# Fitting a nanobody to a YopX domain

How do you grip a surface that mixes greasy rings with acids? This site on a YopX protein domain-containing protein from Bacillota has both. Aromatic side chains favor being covered, but burying a carboxylate strips away its water, so a binder has to offer hydrogen bonds or positive charge in return.

Target: MAKFEWIEFEVTEDIYWDDWGRFVKVFSKGQICKGKLYDDGVIVAESPYYEGISDSVDLSRIKILHDN

Starting nanobody: EVQLVESGGGLVQPGGSLRLSCAASGGTSRYNAMGWFRQAPGKEREFVAAIYLNSGSTAYADSVKGRFTISADNSKNTAYLQMNSLKPEDTAVYYCAKKNGPNGYDWGQGTLVTVSS

Here is the predicted structure of the unmutated complex.
Amino acid sequence: MAKFEWIEFEVTEDIYWDDWGRFVKVFSKGQICKGKLYDDGVIVAESPYYEGISDSVDLSRIKILHDN
Amino acid sequence: EVQLVESGGGLVQPGGSLRLSCAASGGTSRYNAMGWFRQAPGKEREFVAAIYLNSGSTAYADSVKGRFTISADNSKNTAYLQMNSLKPEDTAVYYCAKKNGPNGYDWGQGTLVTVSS
């Protein structure tokens, strides 16, 4: 099983994904979200707008938030 | 890498039913969505149905709502497309797809469905 840790991140720019042929805004700038950070640096998160729609987020459009 | 094996295509009369299967092997479970597209002769490939395996959430093209049902068996990494009330307009090569990123898909080889008298 791939190891991951839960992290929080802030969305710094709107993020759109191809959802089966539709280009859909899945995160909006300013949102605070949780994601799974994997050991290869990939972060997977579910969109707060669409239940079940989750995929890797563009790291250039988020800021990882640390507890400290 | 990911391999997708489709089955269940064939010839059926209008009003008939078929069930397509797509078994996925390889790849990573972190991208856990599967779906179907279809392409009729002379037309562009179009979306049919999708399922997110982690939540069971589904989506359908308007042209198939109420007639087609997508489902999955997570223990077998397999998606199913139950096609009821088939019409000649449903004739196409049906392609299984699995998400491999926010903008990417792995594709099967396709299975032909012909709906004709």
């Amino acid at each position: 099983m791939a190891k991951f840790e839960w992290i929080e991140f802030e969305v710094t720019e709107d993020i759109y994904w191809d959802d089966w042929g539709r280009f859909v805004k899945v995160f909006s700038k300013g949102q605070i979200c949780k994601g799974k950070l994997y050991d290869d640096g990939v972060i997977v998160a579910e969109s707060p707008y669409y239940e079940g729609i989750s995929d890797s987020v563009d790291l250039s459009r988020i800021k990882i938030l640390h507890d400290n | 890498e990911v391999q997708l094996v489709e089955s269940g295509g064939g010839l059926v009369q209008p009003g008939g039913s078929l069930r397509l299967s797509c078994a996925a092997s390889g790849g990573t479970s972190r991208y856990n969505a599967m779906g179907w597209f279809r392409q009729a002769p002379g037309k562009e490939r179009e979306f049919v149905a999708a399922i997110y395996l982690n939540s069971g959430s589904t989506a359908y093209a308007d042209s198939v709502k109420g007639r087609f049902t997508i489902s999955a068996d997570n223990s077998k990494n397999t998606a199913y497309l139950q096609m009821n009330s088939l019409k000649p307009e449903d004739t196409a090569v049906y392609y299984c797809a699995k998400k491999n990123g926010p903008n990417g898909y792995d594709w099967g080889q396709g299975t032909l469905v012909t709906v004709s008298s």

Numbering runs sequentially along each chain, with no antibody scheme. Nothing here is measured: the structures are computed, and each outcome comes from comparing predicted interfaces.

Every replacement is in the nanobody. Each variant is built on, and compared with, the baseline, meaning the best design so far. Its replacements carry forward only if it wins.

## CDR2 and CDR3

Problem: Are S55G, S57T and P102V tolerated without loss of predicted affinity?

Solution: No, predicted affinity drops, and the complex has no reliable structure. In the baseline, CDR2's S57 hydrogen-bonds to the target's E51 backbone, while CDR3's P102 rests on target W17 and D55. Glycine and valine may loosen these loops, though the replacements cannot be separated.

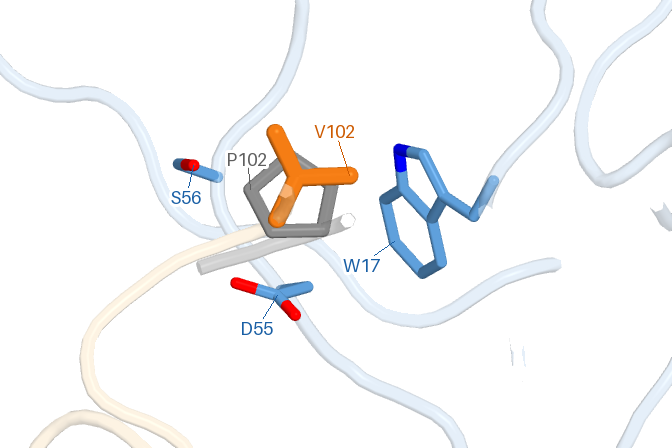
P102V near target W17, D55 and S56, with the old side chain gray, the new one orange and target residues blue. These views use one predicted model apiece and draw its polar contacts as dashes; some don't hold up in repeat predictions, and the text doesn't count them.

Problem: Is a colleague right to expect S57D with Y105S to bind more poorly?

Solution: Yes, predicted binding is far weaker, with no dependable pose. CDR3's Y105 both covers and hydrogen-bonds to target D18 and W20, which serine is probably too short to do. Aspartate also brings negative charge toward target E51.

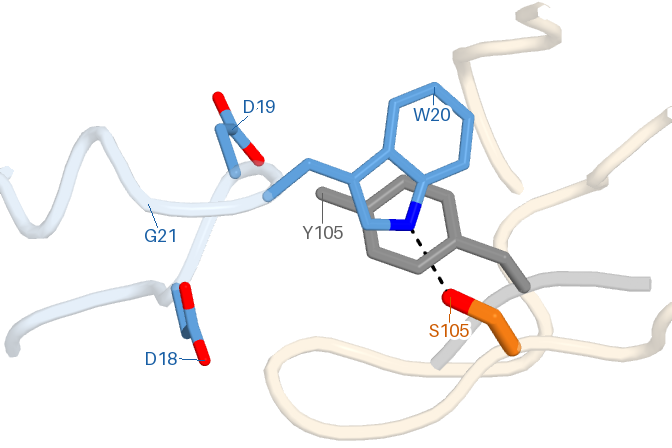
Y105S near target D18, D19, W20 and G21.

Problem: Do N54L, N100R and N103T improve modelled complementarity?

Solution: Yes, predicted binding improves, and this becomes the baseline. N103 leaned on target D18 and bonded to its backbone; T103 instead meets target F23, a ring that suits threonine's methyl group. Neither L54 nor R100 makes a lasting contact. Elsewhere, the nanobody's S55 gains a hydrogen bond to the target's G52 backbone, Y52 loses one to target D19, and Y31 takes over target V44 from R30. No single replacement can claim the gain.

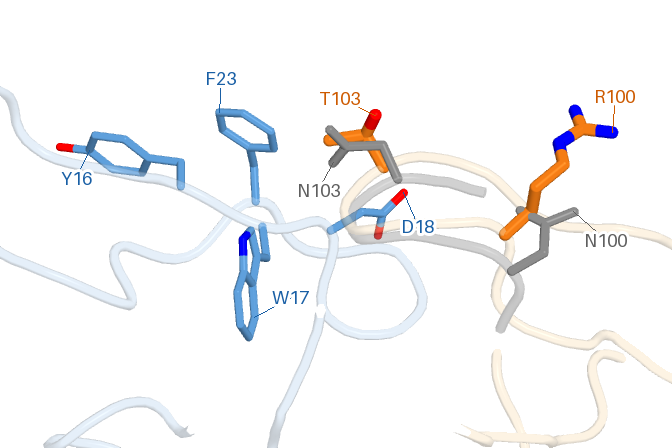
N103T and N100R with target Y16, W17, D18 and F23.

## CDR1 and the aromatic contacts

Problem: Should R30T, S55R and P102K be considered a gain-of-binding variant?

Solution: No, it loses heavily in the prediction, and its placement is uncertain. CDR1's R30 lies against target Y38 and forms a salt bridge with target D40, which threonine cannot. Long side chains at 55 and 102 may also crowd the interface.

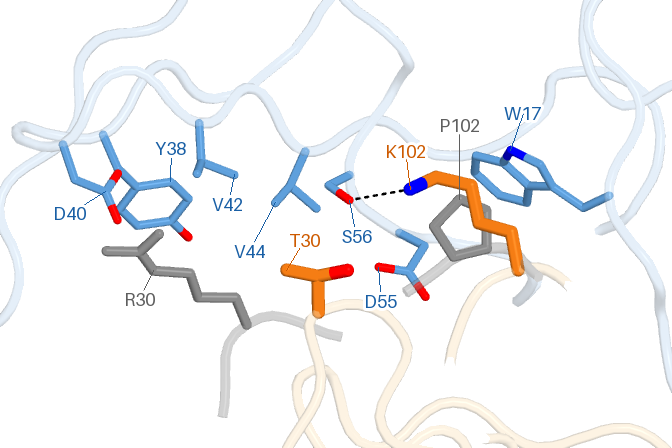
P102K and R30T with target W17, Y38, D40 and D55.

Problem: Do Y31F, Y52T and K99R raise, lower or preserve predicted binding?

Solution: They lower it sharply, leaving no trustworthy pose. Y31 touches target V44 and D55. Y52 hydrogen-bonds to target W20 and rests on I53, while K99 lies along that tryptophan and bonds to the target's D18 backbone. Even similar side chains may miss such closely specified geometry.

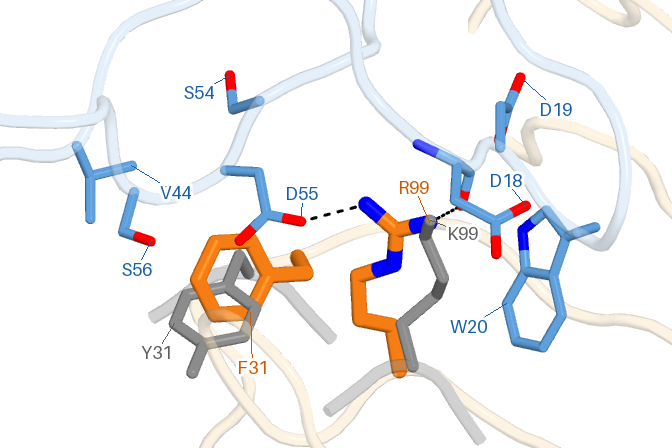
K99R and Y31F with target D18, W20, V44 and D55.

Problem: Do Y52F and G101S make the modelled association less stable?

Solution: Yes, much less, and no clear binding mode emerges. Phenylalanine keeps the ring but lacks the hydroxyl that likely bonds to target W20. G101 only grazes target D55 and S56, though CDR3 may need its flexibility.

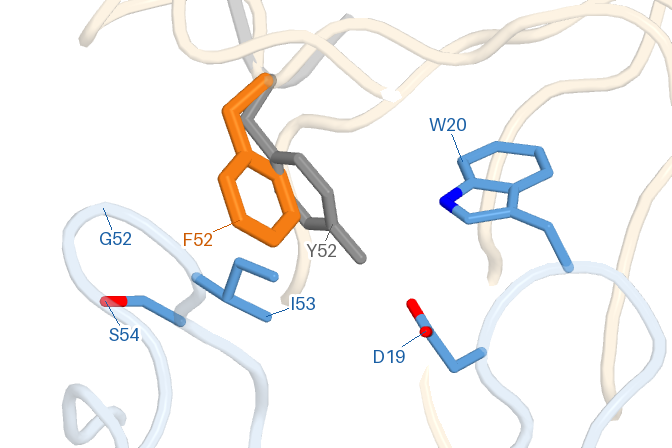
Y52F, laid onto the earlier design's pose, near target W20 and I53.

Problem: Can the nanobody take R30S, A33S and Y52T without losing predicted affinity?

Solution: No, the predicted loss is large and the pose unresolved. Serine at 30 gives up the charge facing target D40. A33 sits against target W20, where a polar group may be unwelcome, and threonine at 52 lacks tyrosine's reach.

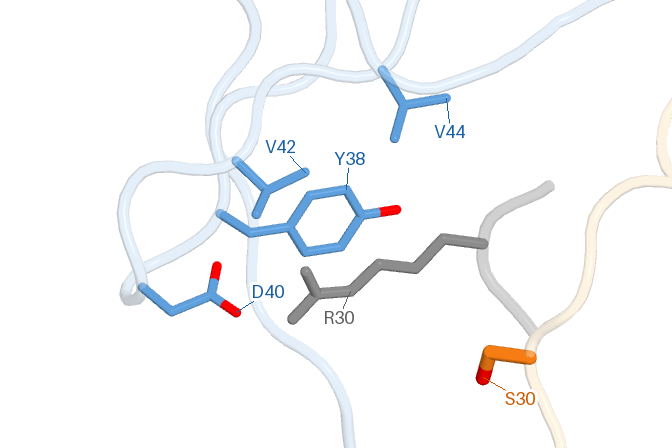
R30S, laid onto the earlier design's pose, near target Y38 and D40.

Problem: A colleague expects Y52R, A97K and G101K to weaken binding. Does the prediction agree?

Solution: Yes, emphatically, and it finds no convincing arrangement. Positive charge sounds apt for an acidic site, but Y52's partners, target W20 and I53, are largely nonpolar. A97 and G101 only brush the target, and may leave little room for lysine.

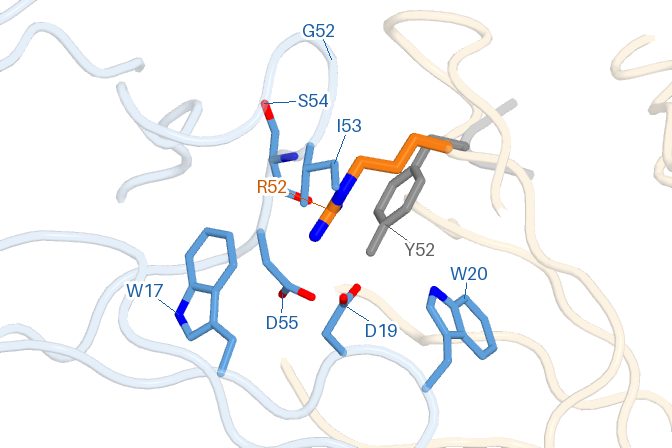
Y52R, laid onto the earlier design's pose, near target D19, W20 and I53.

Problem: Do A33E and Y52F give a better predicted fit?

Solution: No, modelled binding is far worse, without a settled pose. Position 52 again loses its hydroxyl, while glutamate puts a charge where alanine's methyl met target W20. Either could be costly.

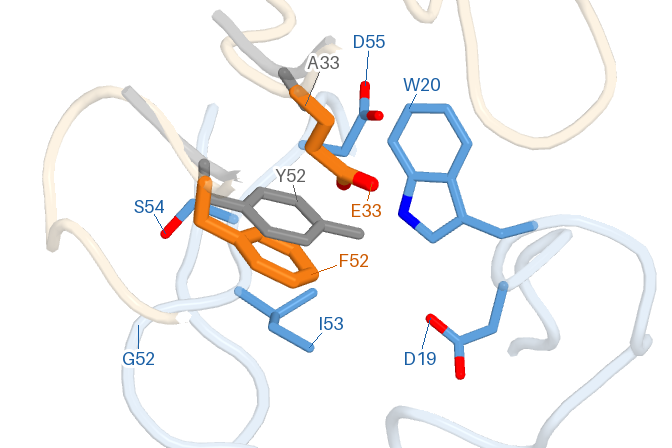
Y52F and A33E, laid onto the earlier design's pose, near target W20 and I53.

Problem: Does R30K with S57T count as a gain-of-binding variant?

Solution: Yes, it gains predicted binding and becomes the baseline. K30 keeps the salt bridge to target D40 and the contact with Y38, and adds target V42, although Y31 lets go of target V44. T57, like serine, bonds to the target's E51 backbone and touches G52. Both preserve the chemistry while plausibly refining its shape. S57T also appeared in the first variant, so its companions probably explain that loss.

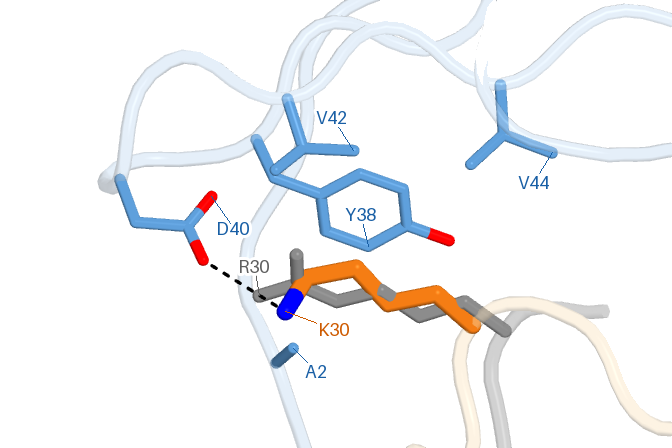
R30K with target Y38, D40, V42 and V44.

## CDR3 and its surroundings

Problem: Will S55I and Y105R raise, lower or preserve computed binding?

Solution: They lower it greatly, and the nanobody cannot be placed reliably. Isoleucine has no hydroxyl to offer the target's G52 backbone. Arginine could pair with target D18, but may not reproduce tyrosine's fit against target W20.

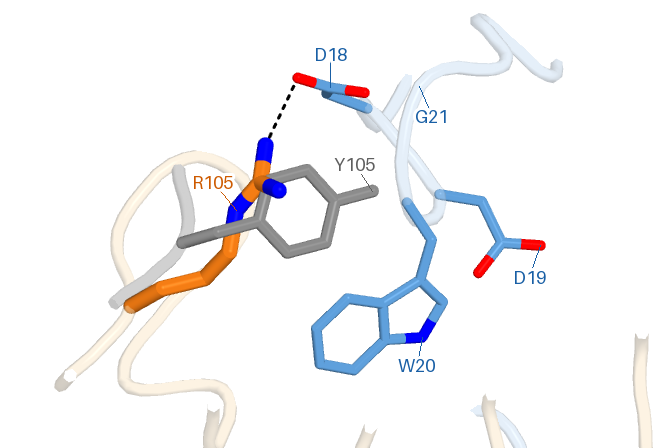
Y105R near target D18, D19, W20 and G21.

Problem: Do K99R and P102D destabilize the predicted complex?

Solution: Yes, severely. R99 forms salt bridges with target D19 and D55 but drops the bond to D18's backbone. D102 abandons proline's contacts with target W17, D18 and D55, pairing with target R61 while sitting near the like-charged D58. K30 also loses its partners, as Y31 moves onto target Y38, V42 and V44. New salt bridges apparently do not repay this rearrangement.

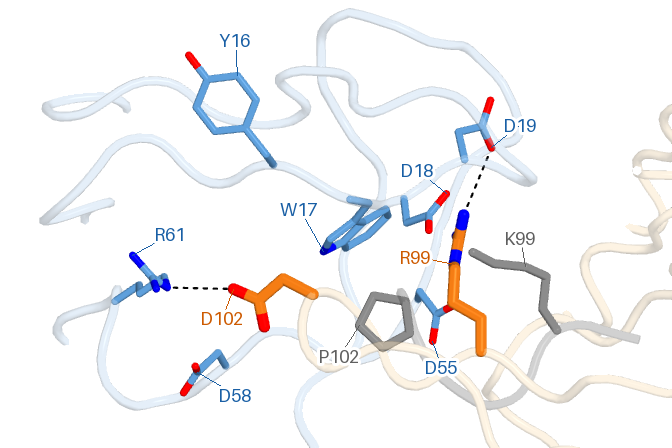
K99R and P102D with target D18, D19, D55, D58 and R61.

Problem: Are K30V and P102Y tolerated, as far as predicted affinity goes?

Solution: No, it falls steeply. V30 has no stable contact, so the salt bridge to target D40 disappears. Y102 keeps target W17 and the backbone bond to D18, but trades target D55 for D58. Y31 leaves target D55 too, and T57 loses its bond to target E51, suggesting a shifted grip.

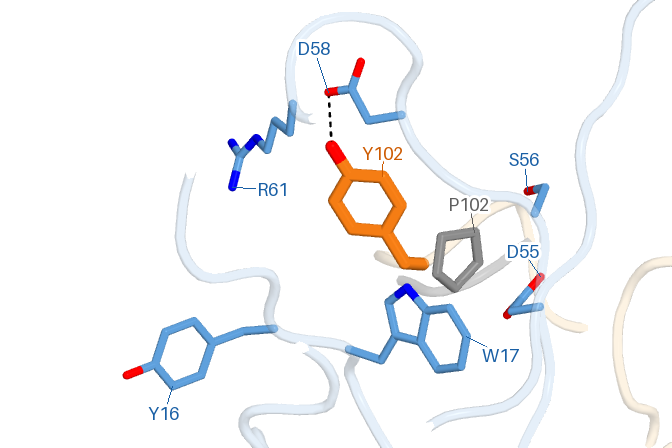
P102Y with target W17, D55 and D58.

Problem: Is my colleague right that S55Y with Y105T should bind less well?

Solution: Yes, far less well in the model, which gives no firm pose. Both positions keep a hydroxyl, but at a different reach. Threonine probably cannot span target D18 and W20, and tyrosine may be too bulky beside target G52.

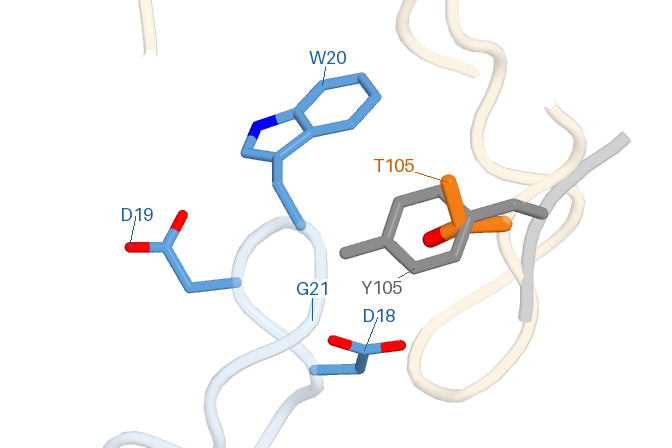
Y105T near target D18, D19, W20 and G21.

Problem: Do G35D, K99Y and G101P improve computed complementarity?

Solution: No, predicted binding worsens greatly and the pose is undetermined. Tyrosine removes the amine that bonded to the target's D18 backbone. Aspartate adds charge near target W20, and proline may bend CDR3 unfavorably.

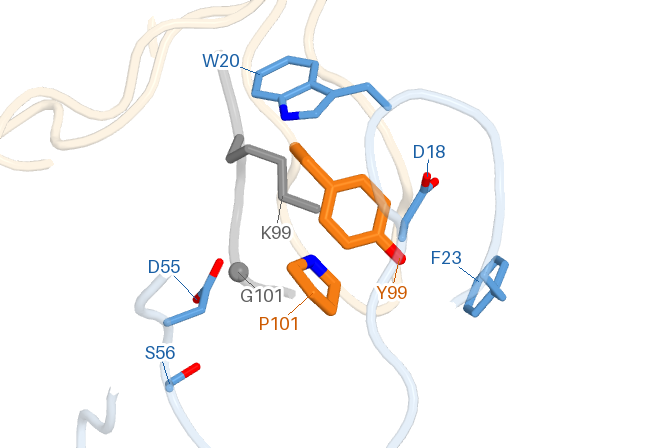
K99Y and G101P, laid onto the earlier design's pose, near target D18, W20 and D55.

Problem: Is Y31N, P102Y and T103D a gain-of-binding combination?

Solution: No, it loses much predicted binding. Y102 spreads across target W17, S56, V57 and D58, keeping the backbone bond to D18. However, N31 releases target D55 and D103 releases target F23. Broader contact at one position seemingly cannot offset losses elsewhere.

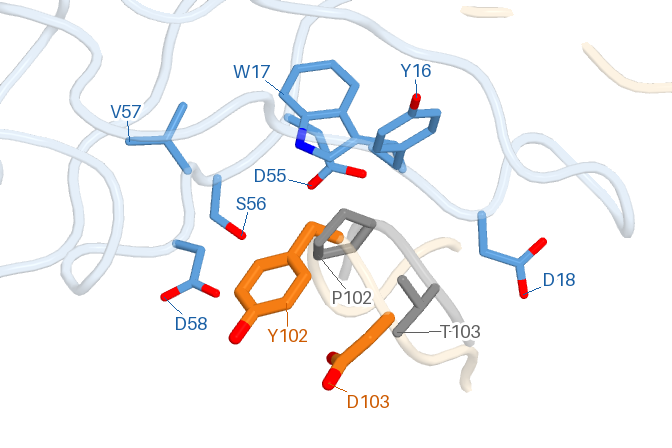
P102Y and T103D with target W17, D18, S56, V57 and D58.

Problem: Do M34Y, T57Y and P102A raise, lower or preserve modelled binding?

Solution: They lower it by a wide margin. Y34, like methionine, only skims target W20. Y57 adds target I53 but forfeits the bond to E51's backbone. A102 keeps target W17 and D18, and its backbone bonds to target D55 and S56. The contacts alone do not explain so large a loss.

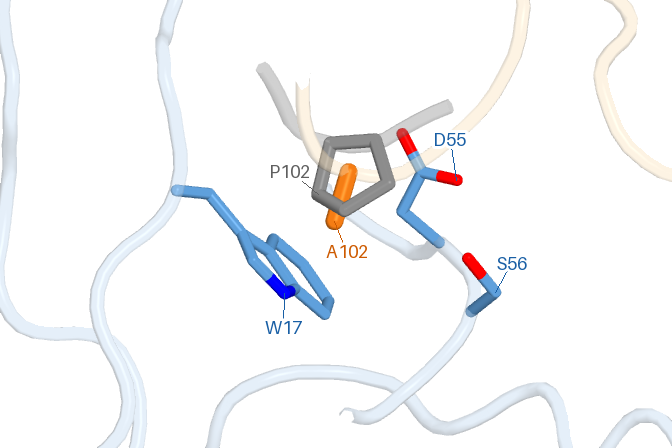
P102A with target W17, D55 and S56.

## What this target wants

The best design carries R30K, N54L, S57T, N100R and N103T. It is predicted to bind far better than the start, with moderate confidence in the interface.

Final nanobody: EVQLVESGGGLVQPGGSLRLSCAASGGTSKYNAMGWFRQAPGKEREFVAAIYLLSGTTAYADSVKGRFTISADNSKNTAYLQMNSLKPEDTAVYYCAKKRGPTGYDWGQGTLVTVSS

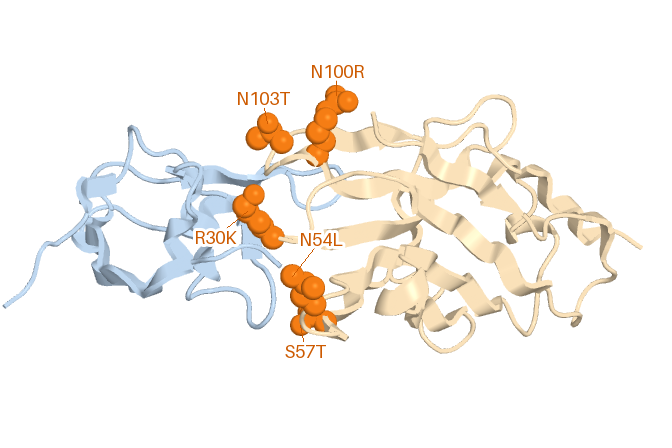
The final complex, target pale blue and nanobody pale orange, with changed side chains as orange spheres.

The predictions favor enclosing target W20 with the nanobody's A33, A50, Y52, K99, Y105 and framework F37 and F47. Tyrosines at 52 and 105 supply both a ring and hydrogen bonding, while K99 and the P102 backbone hold target D18. Proline at 102 also covers target W17.

Around this center, they favor a long, positive side chain at 30 for target D40 and Y38, tyrosine at 31 for target D55, and threonine at 103 for target F23. Small hydroxyl residues at 55 and 57 suit the target's E51–G52 backbone.

They disfavor bulk at 55 and 57, charge at 33 and 35, and replacing Y52, K99, G101, P102 or Y105. Because replacements always came in groups, each of these preferences is an inference from the variants that share it.